A minibinder for an Escherichia coli tetratricopeptide repeat protein

Target sequence: MAEPLLEPAIFISALVNMELKNYTLAVEQFAFVAGISPHFTTAKYNLAKSLRMSKKYDQAIQHFYEYISLMPSSAGSYYNLSLIYERKGLLEDAKKMAQMAYSLSPESETYKKGMKLIFHN

Starting binder, 93 residues: DDEEDLDELEDFYEDNAKEKKEDFFEGMTDEELIEFARLLKEFLKKAKNKEAAEDAIDAAEDFIDALEAGNRDEAAEAFEDLLEAFKEFIKAQ

The site is mostly helical. Binder helices 3 and 5 cover a largely nonpolar patch around target Pro8, Ala9, Ile12 and Val16. Helix 2 and the following loop meet target Thr42, Tyr45 and Lys49, while helix 1 reaches target Arg52, Arg87 and Leu117. All structures and outcomes here are computed predictions, not measurements. Each round modifies the parent, meaning the best design so far.

1. Entry for serine in place of Glu35 and alanine in place of Leu40: predicted binding deteriorates sharply relative to the parent. Neither residue at binder position 35 holds a steady contact. Leu40 rests on target Pro8 and Ile12, which alanine hardly reaches, and binder Leu82 and Leu83 also lose Ile12. Loosened hydrophobic packing is the likely cause, though the substitutions are not separated.

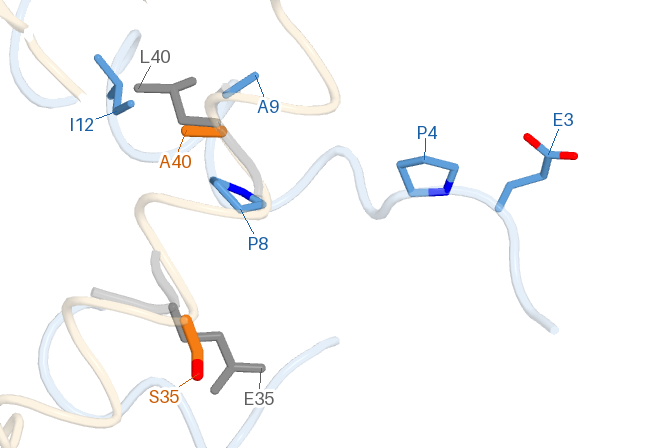
Alanine for Leu40 and serine for Glu35 near target Pro8, Ala9 and Ile12, with old side chains gray, new ones orange and target residues blue. Each close-up shows one of several predicted models, with close polar atoms joined by dashes; the text follows the consensus of the predictions, so the two can differ.

2. With methionine in place of Phe24, predicted affinity roughly matches the parent's. The phenylalanine only grazes target Glu19. The flexible methionine settles against it, and its backbone hydrogen-bonds to target Asn46, but these additions are not enough to displace the parent.

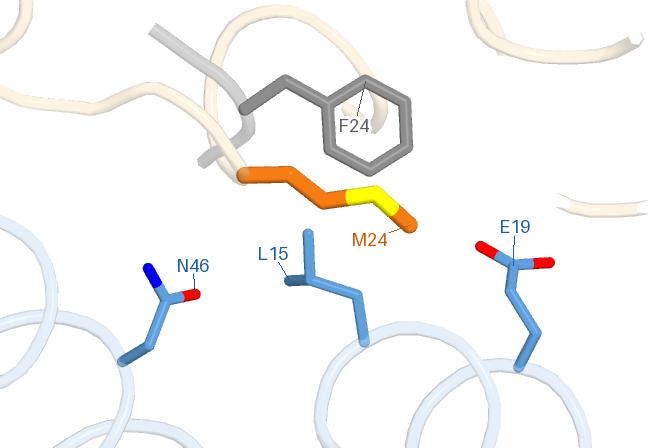
Methionine for Phe24, with target Leu15, Glu19 and Asn46.

3. The variant with phenylalanine in place of Tyr13 and methionine in place of Leu83 performs on par with the parent in the prediction. Without its hydroxyl, the ring at 13 leaves target Thr110, Lys113 and Leu117 for target Leu83, while binder Phe12 picks up Leu117. Methionine keeps the leucine's partners, target Ile12, Leu15, Val16 and Glu19, as suits a similarly sized nonpolar residue.

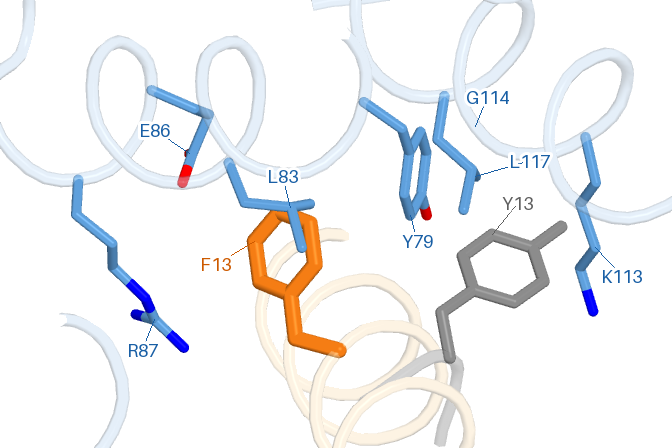
Phenylalanine for Tyr13, with target Leu83, Lys113 and Leu117.

4. Glycine in place of Glu14 with isoleucine in place of Leu83 is worth a look, because it scarcely moves predicted binding. Glycine gives up a salt bridge to target Arg52 and contact with Met53, and isoleucine retains only target Leu15 and Val16. Binder Phe12 gains target Tyr79, Gly114 and Leu117, which may compensate.

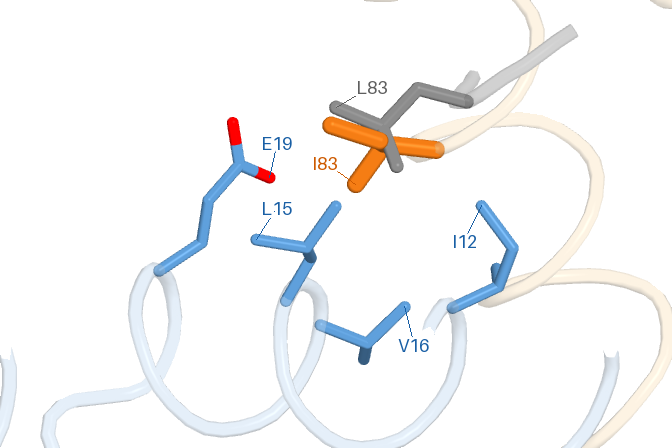
Isoleucine for Leu83, with target Ile12, Leu15, Val16 and Glu19.

5. Introduced into the parent, aspartate in place of Asn16 and proline in place of Asp30 produce no net change in modelled binding. Asparagine merely brushes target Thr110, whereas aspartate lies against it and forms a hydrogen bond. Binder position 30 stays off the interface. Binder Glu14 loses its salt bridge to target Arg52, perhaps offsetting the new bond.

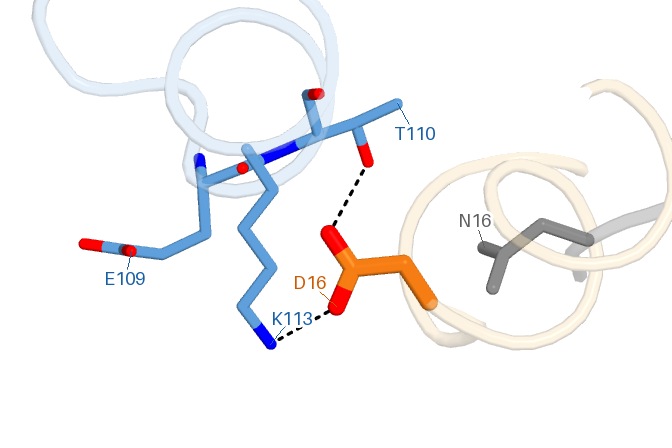
Aspartate for Asn16 near target Thr110, with the old binder laid onto the new pose.

6. Entry for arginine in place of Leu82: predicted binding deteriorates greatly. Leucine touches target Ile12, but arginine finds no steady partner. Binder Leu83 also loses Ile12, and binder Phe86 loses target Ala9 and Ser13, although binder Phe79 gains Ile12. A long, charged side chain probably disturbs how helix 5 sits on this nonpolar patch.

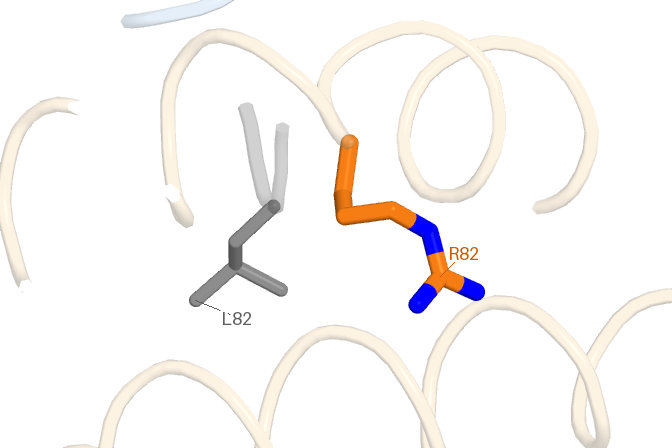
Arginine for Leu82, with the old binder laid onto the new pose and no target residue close enough to draw.

7. With aspartate in place of Glu10 and asparagine in place of Glu35, computed affinity stays level with the parent's. The shorter acid keeps the salt bridge to target Arg87 but no longer reaches target Leu83. Binder position 35 still has no partner. The link from binder Glu14 to target Arg52 disappears again, apparently at little cost.

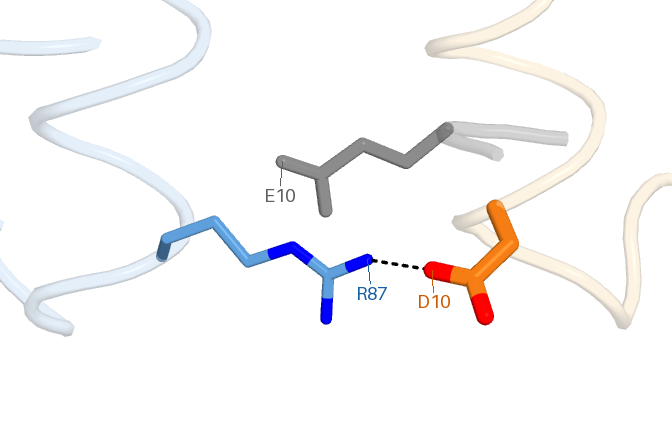
Aspartate for Glu10 beside target Arg87, with the old binder laid onto the new pose.

8. The variant with tyrosine in place of Phe24 is predicted to perform better than the parent. Where phenylalanine skims target Glu19, tyrosine lies against Leu15 and Glu19, hydrogen-bonds to Glu19, and bonds through its backbone to target Asn46. Helix 1 gains packing while binder Glu10 and Glu14 lose their salt bridges. Closer seating of helix 2 may explain the gain, and this design becomes the parent.

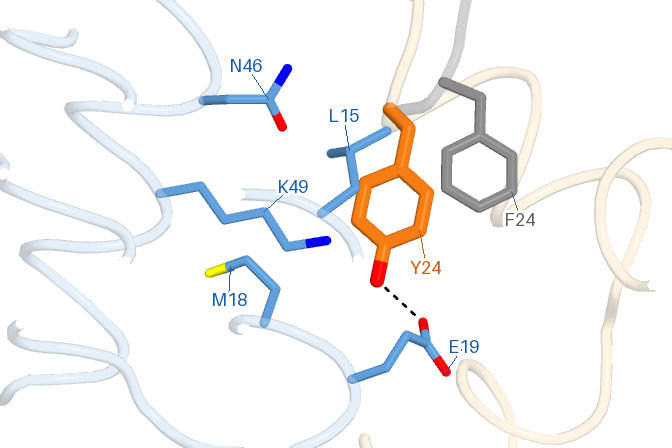
Tyrosine for Phe24, with target Leu15, Met18, Glu19 and Asn46.

9. Histidine in place of Leu82 with tyrosine in place of Phe86 merits a look, because it impairs predicted binding. Histidine still touches target Ile12. Tyrosine keeps target Ile12 and Ser13, adds Val16, and trades packing on Ala9 for a hydrogen bond to its backbone. The contacts alone hardly explain the loss, but burying polar groups on a nonpolar surface may be costly.

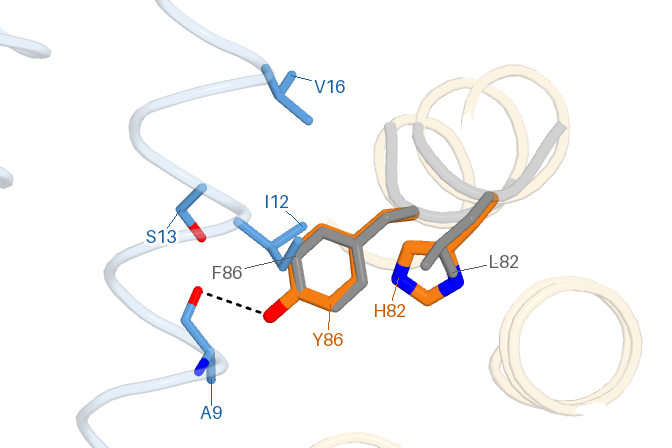
Tyrosine for Phe86 and histidine for Leu82, with target Ala9, Ile12, Ser13 and Val16.

10. Introduced into the parent, glutamine in place of Glu10 and leucine in place of Lys20 produce a loss in modelled binding. Binder position 10 makes only glancing contact before and after. Leucine cannot keep the lysine's salt bridge to target Glu19; it meets target Tyr79 and makes a backbone hydrogen bond to Lys49. The missing charge pair may matter, though helix 1 contacts also rearrange.

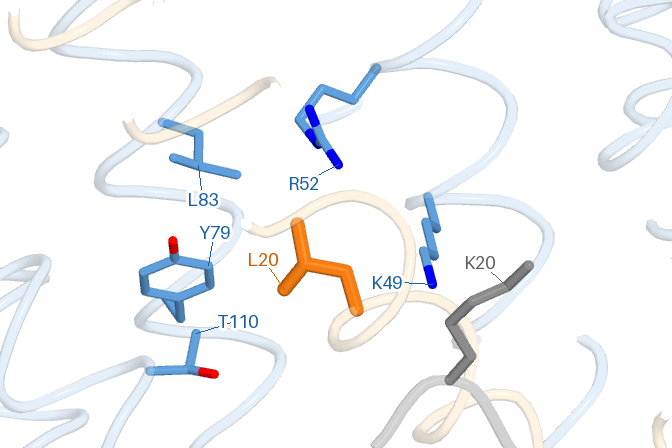
Leucine for Lys20 near target Lys49 and Tyr79, with the old binder laid onto the new pose.

11. Entry for asparagine in place of Leu39: predicted binding deteriorates. Leucine spans target Leu5 and Pro8, whereas asparagine keeps only Leu5. Farther off, the backbone hydrogen bond from binder Tyr24 to target Asn46 is among those lost. A polar amide seems a poor match for two hydrocarbon side chains.

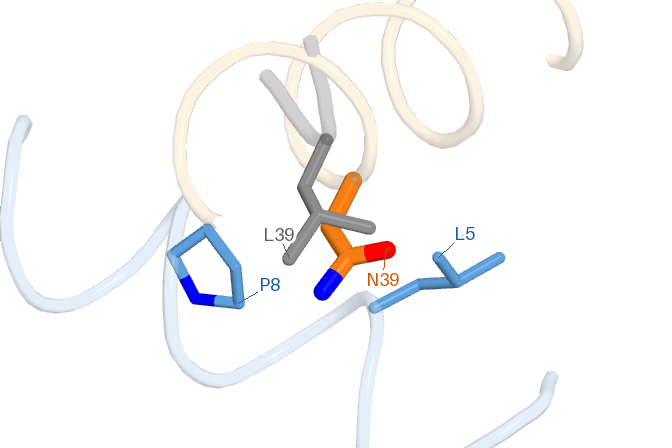
Asparagine for Leu39, with target Leu5 and Pro8.

12. With arginine in place of Tyr13 and phenylalanine in place of Ile90, predicted affinity falls below the parent's. In this parent Tyr13 hydrogen-bonds to target Lys49. Arginine instead pairs with target Glu86 but sits against the like-charged Arg87. Phenylalanine extends the isoleucine's contact with target Ser13 to Ile12 and Val16. The pose shifts, and binder Leu9 loses target Lys113 and Gly114. Either repulsion or added bulk could be responsible.

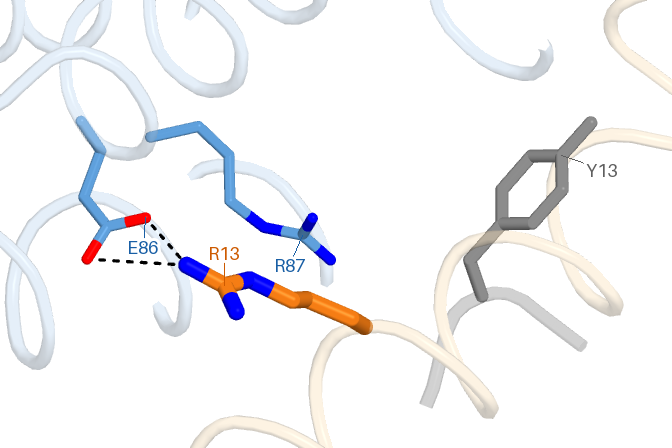
Arginine for Tyr13 beside target Glu86 and Arg87, with the old binder laid onto the new pose.

13. The variant with methionine in place of Leu9 and asparagine in place of Lys20 performs worse than the parent in the prediction. Leu9 lies on target Lys113, Gly114 and Leu117, while methionine only brushes Glu86 and Arg87. Asparagine forfeits the salt bridge to target Glu19. Both replacements of Lys20 thus accompany a loss, but neither is tested alone.

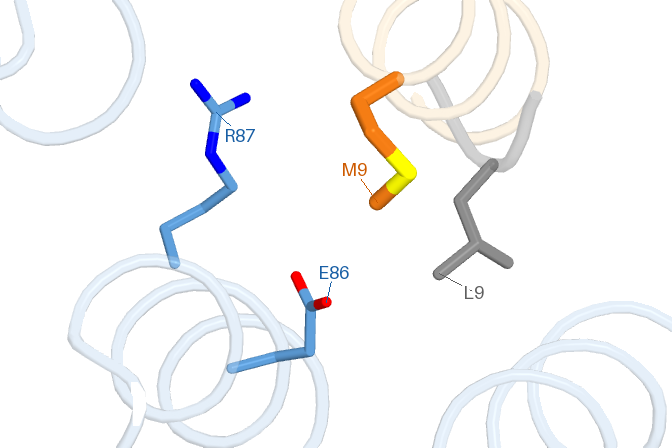
Methionine for Leu9 near target Glu86 and Arg87, with the old binder laid onto the new pose.

14. Serine in place of Tyr24 deserves a look, because it leaves predicted binding about where it was. Serine drops the tyrosine's packing and hydrogen bond with target Glu19 but keeps Leu15 and the backbone bond to Asn46. The ring and the Glu19 bond therefore seem dispensable. Contact with Leu15, which methionine and phenylalanine lack, may matter more. The parent keeps Tyr24.

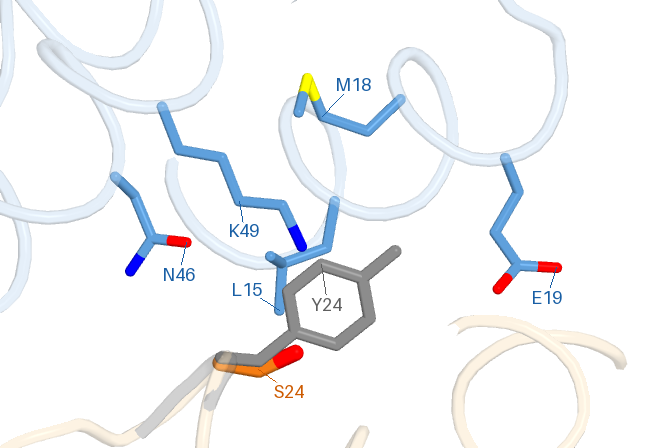
Serine for Tyr24, with target Leu15, Glu19 and Asn46.

15. Introduced into the parent, arginine in place of Leu40 produces a large loss in predicted binding. Leucine nestles among target Pro8, Ala9 and Ile12. With arginine the complex cannot be modelled reliably, so its contacts are unknown. Together with round 1, this suggests the spot needs a nonpolar side chain large enough to fill it.

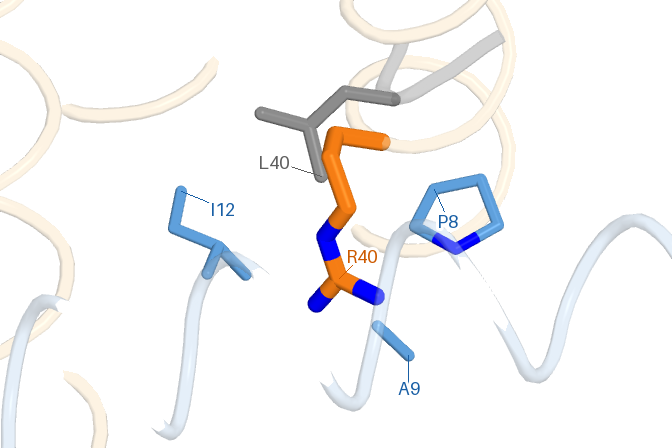
Arginine for Leu40, with target Pro8, Ala9 and Ile12.

16. Entry for tryptophan in place of Phe43: predicted binding persists essentially unchanged. The larger ring keeps target Ala9 and adds Leu6, while binder Lys46 loses target Leu5. This edge of the patch appears to accept extra bulk without rewarding it.

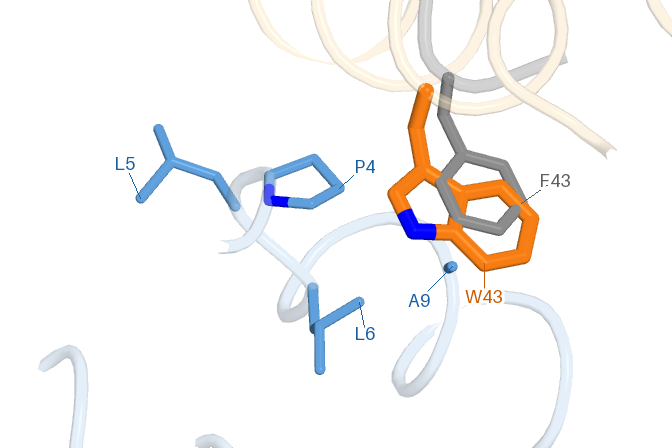
Tryptophan for Phe43, with target Leu5, Leu6 and Ala9.

17. With glutamine in place of Phe12, computed affinity decreases relative to the parent. The ring lies across target Glu109, Thr110 and Lys113, whereas glutamine just grazes Leu117. Binder Leu9 also loses Lys113. Polar residues have nonpolar carbons too, and a flat ring probably covers them better than an amide does.

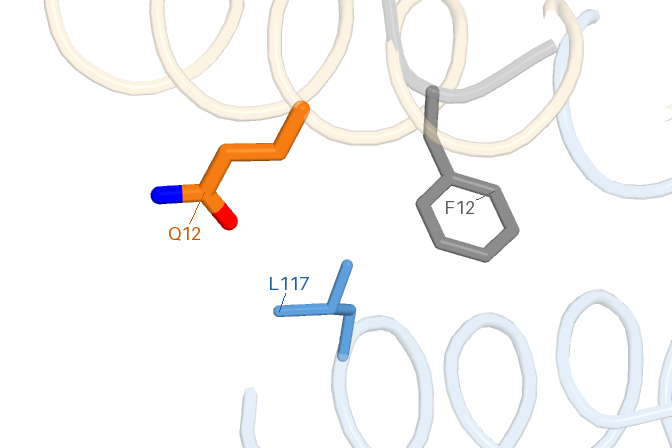
Glutamine for Phe12 near target Leu117, with the old binder laid onto the new pose.

18. The variant with glutamine in place of Tyr13 and proline in place of Ala17 is predicted to perform better than the parent. Glutamine exchanges the hydrogen bond to target Lys49 for packing on Thr110, and binder Glu10 regains its salt bridge to target Arg87. Position 17 has no steady contact either way, though proline might stiffen the start of helix 2. Neither substitution can be credited alone, and both are kept.

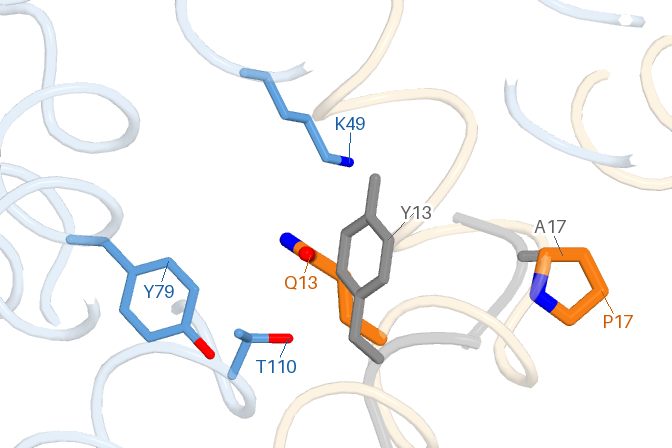
Glutamine for Tyr13 and proline for Ala17, with target Lys49, Tyr79 and Thr110.

The best design overall carries Gln13, Pro17 and Tyr24. It ranks far above the start in predicted binding, and its modelled interface is confident.

Final binder: DDEEDLDELEDFQEDNPKEKKEDYFEGMTDEELIEFARLLKEFLKKAKNKEAAEDAIDAAEDFIDALEAGNRDEAAEAFEDLLEAFKEFIKAQ

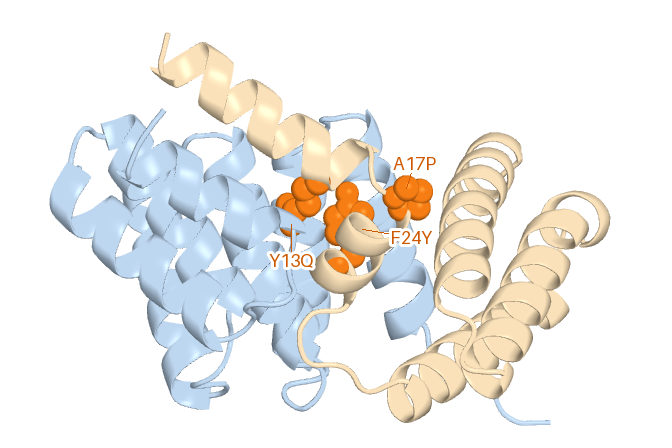
The final complex, with the target pale blue, the binder pale orange and side chains that differ from the start as orange spheres.

For this target, the predictions favor hydrophobic cover from Leu5 to Val16. Binder Leu39 and Leu40 supply it alongside Phe36, Phe43 and Phe86, and Leu82 seems to support it. Position 43 tolerates tryptophan, and position 83 methionine or isoleucine. On helix 1, the predictions favor an aromatic ring at 12 and, less certainly, leucine at 9, against the target stretch from Glu109 to Leu117.

Among polar contacts, they favor tyrosine or serine at binder position 24, touching target Leu15 with the backbone bonded to Asn46. Lys20 opposite target Glu19, and Gln13 together with Pro17, have support only from paired substitutions. Binder Asp23 and Glu26 bond to target Tyr45, Lys49 and Ser74 but remain untested. The predictions argue against arginine at binder positions 40 and 82, asparagine at 39 and glutamine at 12, and more tentatively against shrinking Leu40 or placing a positive charge beside target Arg87.